Target, the tRNA threonylcarbamoyladenosine biosynthesis protein TsaE from the Bacteroidota/Chlorobiota group: MKIKIDSLDNIHAAAKQFVDNMGTSKVFAFYGKMGAGKTTFIKAICEVFGVDDVITSPTFAIVNEYTAASGTPIYHFDFYRIKKIEEVYDMGYEDYFYSNNLCFLEWPELIENLLPGDAVRVTIREEEDGTRTVETV

Starting antibody Fv: VH: EVQLVQSGAEVKKPGSSVKVSCKASGYSFRRSVISWVRQAPGQGLEWMGVIVIISGYTNYAQKFQGRVTITADESTSTAYMELSSLRSEDTAVYYCARRIRIRGRYPDYWGQGTLVTVSS VL: NFMLTQPHSVSESPGKTVTISCTRSSGSIGSKQVQWYQQRPGSAPTTVIYEGTGRPSGVPDRFSGSIDSSSNSASLTISGLKTEDEADYYCQSYEDYLMPAVFGGGTKLTVL

Predicted starting complex, target first:
């Protein structure tokens, strides 16, 4: 799928489109430069599910847990500060990735080999006109 | 204090539409999720649909798809449910219920109900 | 696409304890996805349990909720029954993240 974000005013429409096209997938790995809008888009997706938690990137904690309006957990990861793969093992990542609950990953580059086989890779890029393009690969 | 005040009872003819309002107070309206539920006389509760206010996301029960529209107006903190092509079996009490976060918990609060009577 | 099954009615004497079951037909009954509502005749429902075990402010602690994953069920337990507890009780859960809500058929509690 390919989704264009024209402005922050349209971000929930883009998030709804993403949700409509998620299928049965649970683990989504987000790639993009710092400032490309990964956290902002993940927040908008969570807001489609009725999350009202303060949504920020969990750079120090590695993972945040949010509660969707349904009562179902959503897990939000940031691997930016990981120096060694052992940190990911030590946090018990398998309990999240194989929970059958939604996982949104920022900065997944260090943990590529740990992604489930059915994980969906998502790129976000800023275009020259300031719009964003969200694309699954 | 969370409160939900609904519009008054209505009598409608078959084939017409009804729009029920649900004015919310207490806590942020934007951070709430509002469901619409109806109860026919002597029957149980039946879910009709939901709106997630912050995102504008709506979802409707398949039974009502195409006849129900749920909307919200943030400026007045009011949700609306409109049901079209009314039939006698749509005679029911219509409730709004608001799910909001309080101290990390998500209790539901209910409006007083709106009786809609559909008669020829 | 699941059902929540409740007994049609239960009765018990004042001061005793009653348990009302809510069994999910397919998919796992999530520990934080179940609500319980009390409805007295002529009144709107009120929440007595949310997220499986939570009690709203003002609900007596003699109301408790539990989840049994092995039987795929939730339970509402009311201890120290009072005549004011006589009401219809509904469980509710969600189908998925996008929230089609499902209600149980309701249980009429009689306090004799």
């Amino acid at each position: 799928m390919k989704i264009k974000i024209d402005s922050l005013d349209n971000i929930h429409a883009a998030a709804k489109q993403f949700v409509d096209n998620m299928g049965t997938s649970k683990v989504f790995a987000f790639y993009g430069k710092m400032g490309a809008g990964k956290t902002t888009f993940i927040k908008a997706i969570c807001e489609v599910f009725g999350v009202d938690d303060v949504i920020t990137s969990p750079t120090f904690a590695i993972v945040n847990e949010y509660t969707a309006a349904s009562g179902t957990p959503i897990y939000h990861f940031d691997f930016y500060r990981i120096k060694k793969i052992e940190e990911v093992y030590d946090m018990g990542y398998e309990d999240y990735f194989y929970s059958n609950n939604l996982c949104f990953l920022e900065w997944p580059e260090l943990i590529e080999n740990l992604l489930p086989g059915d994980a969906v890779r998502v790129t976000i890029r800023e275009e020259e006109d300031g719009t964003r393009t969200v694309e699954t690969v | 204090e969370v409160q939900l005040v609904q519009s008054g009872a209505e009598v409608k003819k078959p084939g017409s539409s009804v729009k029920v309002s649900c004015k919310a107070s207490g806590y942020s309206f934007r951070r709430s999720v509002i469901s619409w539920v109806r109860q026919a006389p002597g029957q149980g509760l039946e879910w009709m649909g939901v709106i997630v206010i912050i995102s504008g996301y709506t979802n409707y029960a398949q039974k009502f798809q195409g006849r129900v529209t749920i909307t919200a107006d943030e400026s007045t903190s009011t949700a609306y449910m409109e049901l079209s092509s009314l039939r006698s079996e749509d005679t029911a009490v219509y409730y709004c219920a608001r799910r909001i976060r309080i101290r990390g918990r998500y209790p539901d609060y209910w409006g007083q109900g709106t009786l809609v009577t559909v008669s020829s | 696409n699941f059902m929540l099954t409740q007994p049609h009615s239960v009765s018990e004497s004042p001061g005793k304890t009653v348990t009302i079951s809510c069994t999910r037909s397919s998919g796992s009954i999530g520990s934080k996805q179940v609500q319980w509502y009390q409805q007295r005749p002529g009144s709107a429902p009120t929440t007595v349990i949310y997220e499986g075990t939570g009690r709203p402010s003002g609900v007596p602690d003699r109301f408790s909720g539990s989840i049994d994953s092995s039987s795929n069920s939730a339970s509402l337990t009311i201890s120290g029954l009072k005549t004011e507890d006589e009401a219809d009780y509904y469980c509710q859960s969600y189908e998925d993240y996008l929230m089609p809500a499902v209600f149980g058929g309701g249980t009429k509690l009689t306090v004799l």

The site comprised helical target residues, including H12, K16, V19 and E47 to F49, the loop from G50 to D53, the strands and turn from E65 to T72, and loop residues such as G23, K26 and L102. Numbering ran sequentially along each chain and followed no antibody scheme. All structures and effects on binding were computed, not measured. Each candidate was compared with the template, the best design up to that point.

## Heavy-chain I54L + light-chain L98K

This pair was predicted to be neutral and was not retained. Heavy-chain L54 lay against target H12 as well as E47, which isoleucine already touched. Light-chain K98 exchanged the leucine's packing against target V19 and F49 for a hydrogen bond to the G23 backbone.

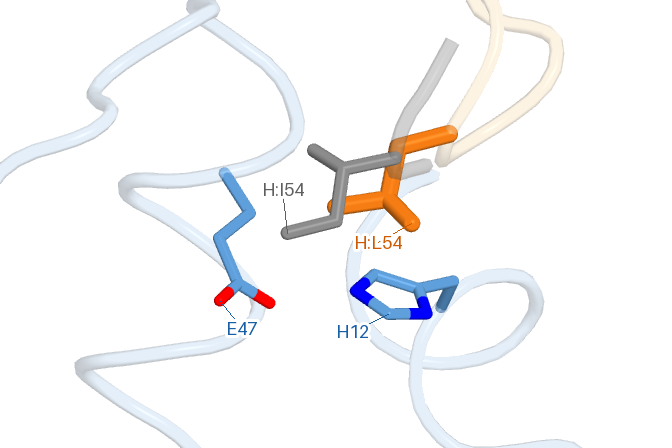
Heavy-chain I54L beside target H12 and E47, with the old side chain gray, the new one orange and target residues blue. Here and below, any dashes link polar atoms that lie close in one sampled model; the text counts only contacts that most of the models share.

## Heavy-chain V52T + light-chain L98R

Predicted affinity increased greatly, and this candidate became the template. Heavy-chain V52 had rested on target G50, whereas the similarly sized but polar threonine packed against V48 and hydrogen-bonded to its backbone. Light-chain R98 replaced hydrophobic contacts with hydrogen bonds to the target backbone at V19 and G23. Both mutations plausibly supplied donors to available carbonyls, although their contributions were not separated here.

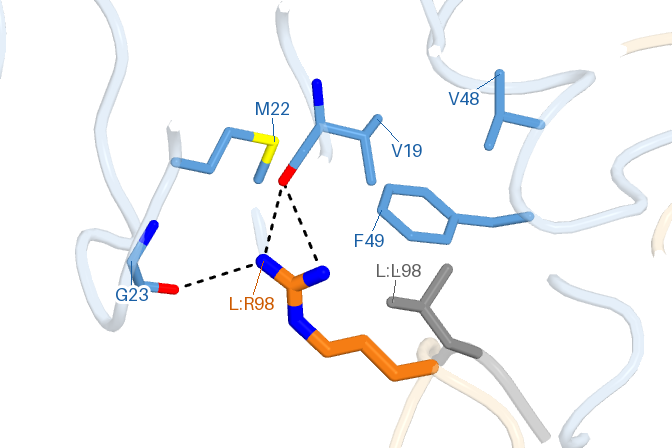
Light-chain L98R with target V19, M22, G23, V48 and F49.

## Light-chain D96R

This charge reversal was predicted to be strongly deleterious. The aspartate had only grazed target S70, yet the mutant could not be placed reliably on the target. So marginal a contact did not explain the loss.

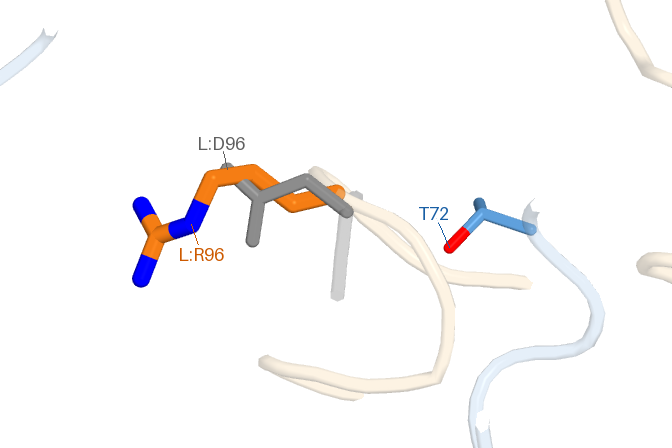
Light-chain D96R near target T72, superimposed on the template's pose.

## Heavy-chain Y57R + R99M

The modelled interface deteriorated sharply, leaving no dependable binding mode. In the template, heavy-chain Y57 had covered target K16, V19 and V48, while heavy-chain R99 hydrogen-bonded to the target A69 backbone. Arginine may have been a poor match for a largely nonpolar patch beside a lysine, and methionine lacked a side-chain donor, so either mutation could have been responsible.

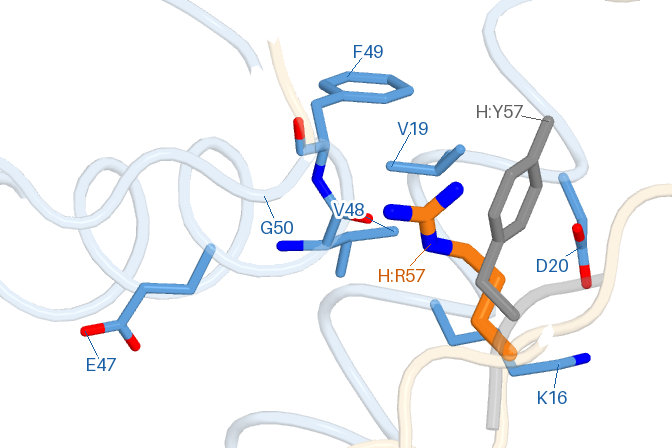
Heavy-chain Y57R overlaid on the template's pose, with target residues including K16, V19, D20 and V48.

## Light-chain Y94T

Predicted affinity was essentially unchanged, and the template kept its tyrosine. Threonine preserved the packing against target S70 and added a hydrogen bond to its backbone, while light-chain M99 also settled against that serine. The aromatic ring therefore appeared dispensable, and the added contacts brought no evident advantage.

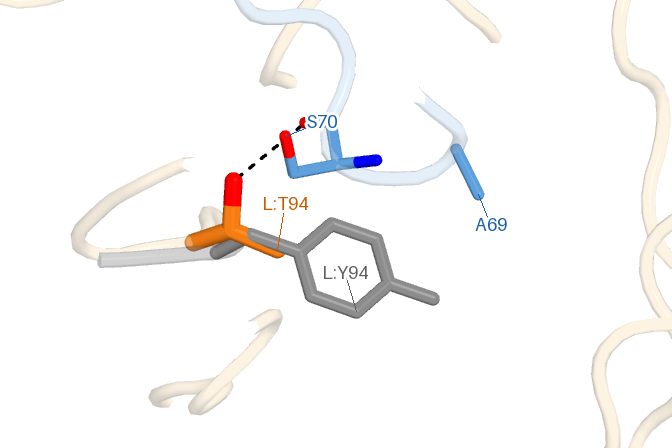
Light-chain Y94T beside target A69 and S70.

## Heavy-chain Y57T + light-chain Y94Q

Together, these mutations were predicted to impair binding severely. No reliable complex emerged once the rings contacting target K16, V19 and V48 (heavy-chain Y57) and target S70 (light-chain Y94) were removed. The earlier tolerance of light-chain Y94T cast suspicion on the heavy-chain mutation, since threonine was probably too short to span that patch, but the glutamine was never tested alone.

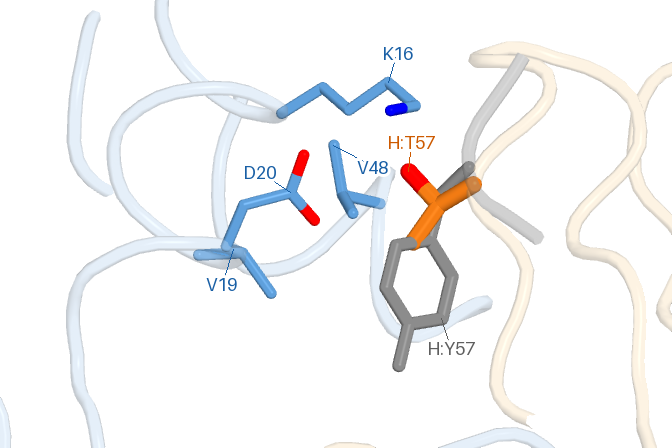
Heavy-chain Y57T with target K16, V19, D20 and V48.

## Heavy-chain I54H + light-chain K32S

Predicted affinity was much lower, and the antibody shifted on the target. Heavy-chain I54 had packed against target H12 and E47, but histidine merely brushed E65. Light-chain S32 lost the lysine's faint contacts with target T67 and G71. The disturbance extended to the target's acidic loop, where D52 lost its salt bridge to heavy-chain R31 and its backbone hydrogen bond to heavy-chain R101.

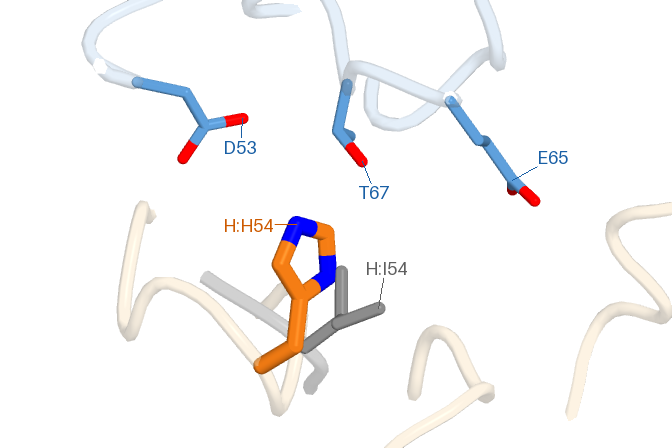
Heavy-chain I54H with target D53, E65 and T67, the template superimposed on the new pose.

## Heavy-chain Y106W

The larger ring was predicted to be neutral and was not adopted. Tyrosine had hydrogen-bonded to the target backbone at G50, D52 and T67 and packed against T67 and A69. Tryptophan lay against target G50 and A69 without those bonds, suggesting that aromatic packing could compensate for them.

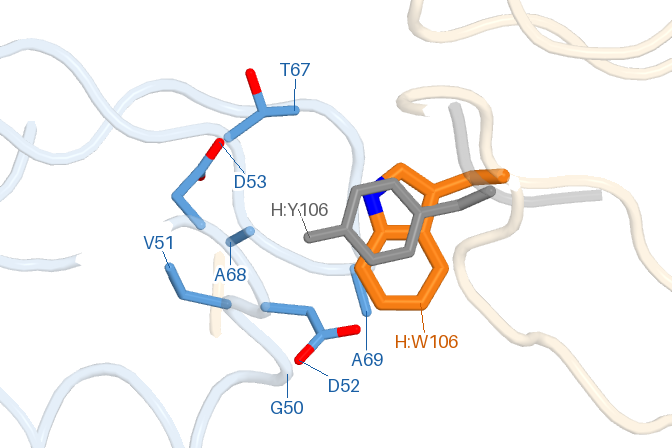
Heavy-chain Y106W with target G50 to D53 and T67 to A69.

## Heavy-chain T52W

With tryptophan at this position, predicted affinity decreased steeply. Threonine had fitted against target V48 and bonded to its backbone, whereas the mutant had no trustworthy pose. Since both valine and threonine had been accommodated, the indole was probably too bulky.

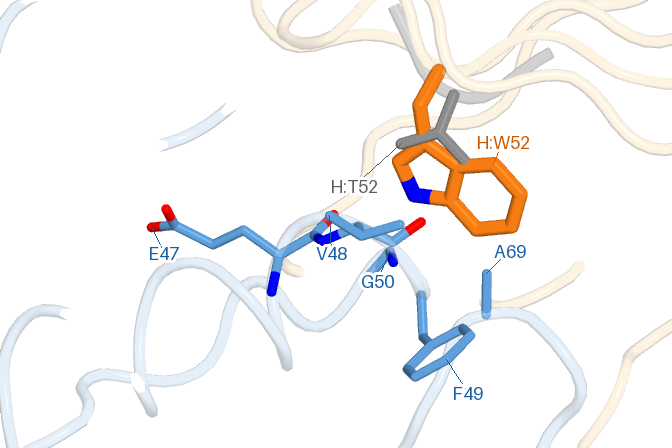
Heavy-chain T52W placed on the template's pose, with target E47 to G50 and A69.

## Light-chain Y97K + M99H

This candidate was predicted to be highly deleterious, and its position on the target was uncertain. Light-chain Y97 had packed against target K26, F49 and L102, while light-chain M99 only skimmed target V48, F49, A69 and S70. Losing the ring and placing a positive charge near target K26 offered a plausible explanation, though the histidine may have contributed.

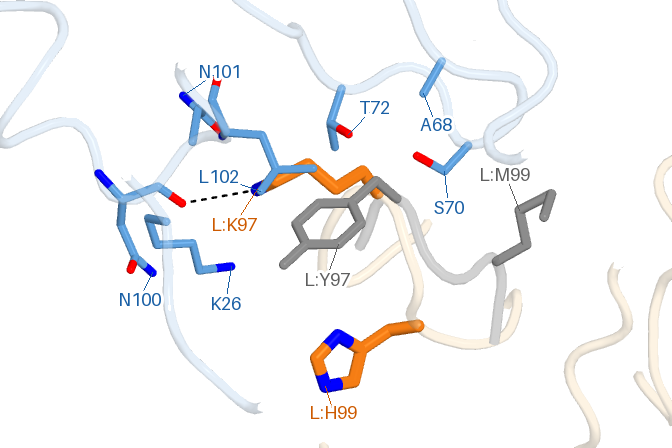
Light-chain Y97K + M99H with target residues including K26, S70, T72 and L102.

## Heavy-chain Y106K + light-chain M99Q

The modelled interface deteriorated markedly. Neither new side chain maintained contact with the target, so the tyrosine's backbone hydrogen bonds and its packing against target T67 and A69 disappeared. Heavy-chain R101 also lost contacts with target D52 and D53. The contrast with tryptophan suggested a need for an aromatic residue at heavy-chain position 106, although the light-chain mutation confounded the comparison.

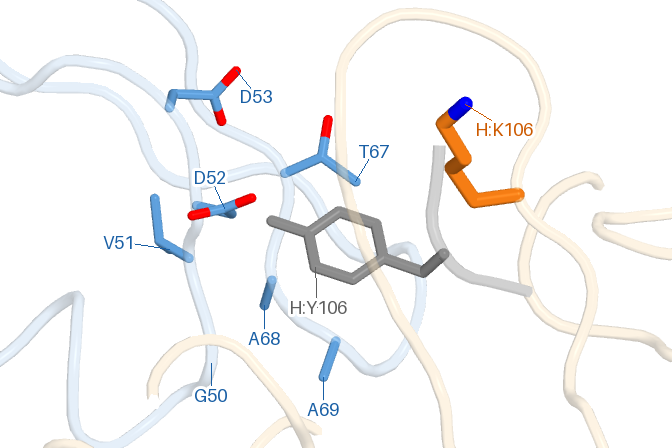
Heavy-chain Y106K with target G50 to D53 and T67 to A69.

## Light-chain G30S

This mutation was predicted to improve binding and entered the template. Neither glycine nor serine touched the target consistently, and heavy-chain R31 lost its packing against target D52. The contacts thus left the gain unexplained, and an effect on loop conformation remained conjecture.

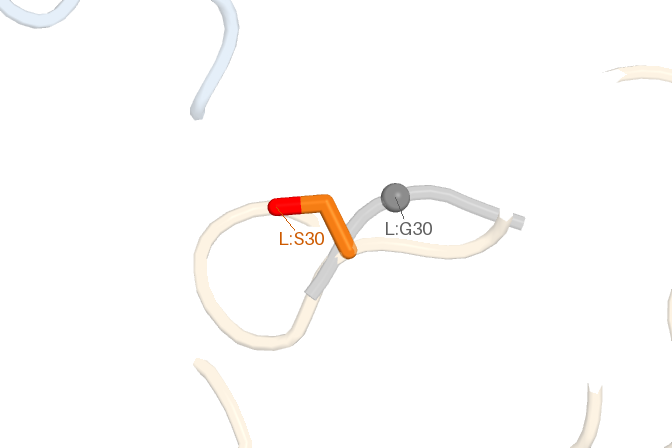
Light-chain G30S, with no target residue near enough to be drawn.

## Heavy-chain I54K + light-chain Y97N

Predicted affinity was far lower, and the pose changed. Heavy-chain K54 retained packing against target E47 but not H12. Light-chain N97 still touched target F49 and formed hydrogen bonds to S70 and T72, but lost the tyrosine's contacts with target K26 and L102. The new polar contacts apparently could not make up for the packing lost across the two positions.

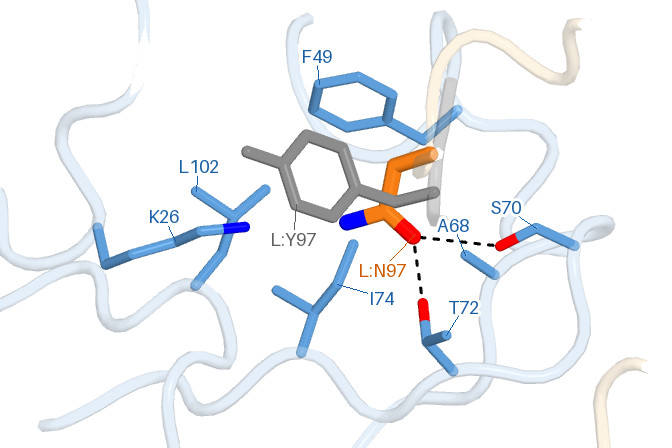
Light-chain Y97N with target residues including K26, F49, S70, T72 and L102.

## Heavy-chain S55A + P107I

The modelled interface improved, and both mutations were carried forward. Heavy-chain S55 had made only glancing contact with target H12, K16 and V48, whereas alanine packed against V48, a reasonable partner for a methyl group. Heavy-chain position 107 had no persistent target contact before or after, but its neighbour Y106 gained packing against target T67 and hydrogen bonds to the G50 and T67 backbone. Either better nonpolar packing or a loop adjustment on removing proline could have accounted for the gain.

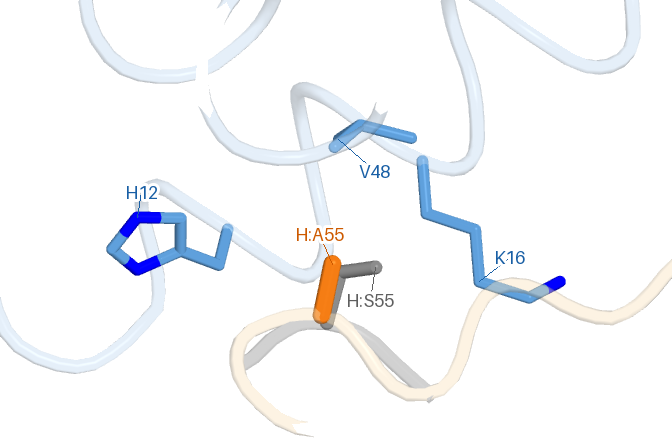
Heavy-chain S55A beside target H12, K16 and V48.

## Light-chain R98I

Predicted affinity decreased, so arginine stayed. Isoleucine packed against target F49 but could not reproduce the hydrogen bonds to the V19 and G23 backbone, and contacts elsewhere were both gained and lost. This single mutation supported a contribution from the arginine itself, probably through its reach and its hydrogen-bond donors.

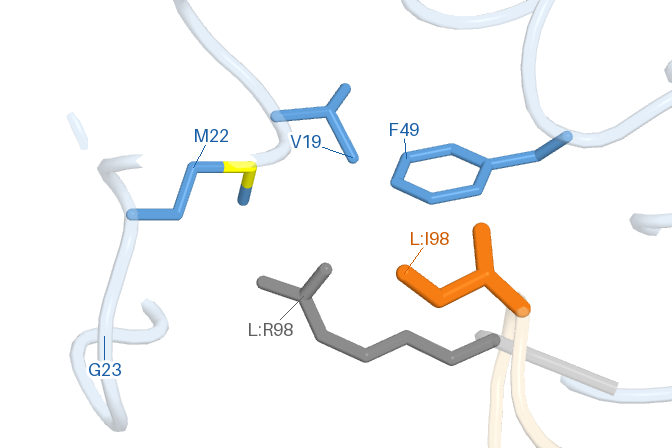
Light-chain R98I with target V19, M22, G23 and F49.

## The final design and the preferences of the site

The best design carried heavy-chain V52T + S55A + P107I and light-chain G30S + L98R. Its interface was modelled with confidence, and its predicted affinity was far higher than that of the starting antibody.

Final sequence: VH: EVQLVQSGAEVKKPGSSVKVSCKASGYSFRRSVISWVRQAPGQGLEWMGVITIIAGYTNYAQKFQGRVTITADESTSTAYMELSSLRSEDTAVYYCARRIRIRGRYIDYWGQGTLVTVSS VL: NFMLTQPHSVSESPGKTVTISCTRSSGSISSKQVQWYQQRPGSAPTTVIYEGTGRPSGVPDRFSGSIDSSSNSASLTISGLKTEDEADYYCQSYEDYRMPAVFGGGTKLTVL

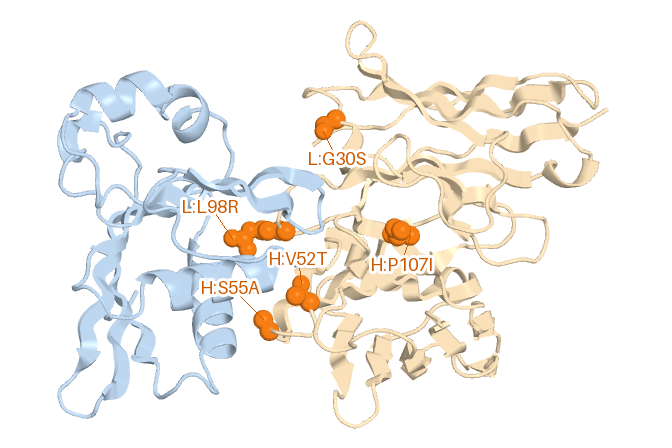
The final complex, with the target pale blue, the antibody pale orange and side chains that differ from the start as orange spheres.

Against the target helices, the predictions favored a compact heavy-chain surface: small T52 bonding to the target V48 backbone, an aliphatic residue at position 54, alanine at 55, and the Y57 ring across target K16, V19 and V48. Heavy-chain R31 and R101 supplied positive charge to target D52 and D53, while heavy-chain R99 and an aromatic residue at 106 engaged the region around target A69. On the light chain, they favored Y97 against target K26, F49 and L102, and the long donor R98 reaching the target backbone at V19 and G23. Light-chain position 94 accepted tyrosine or threonine, and light-chain S30 helped without steady contact.

The predictions argued against bulk at heavy-chain position 52, arginine at light-chain position 96 and isoleucine in place of light-chain R98. They also disfavored polar or charged replacements for heavy-chain I54, Y57 and Y106 and light-chain Y97, although that evidence came entirely from paired mutations.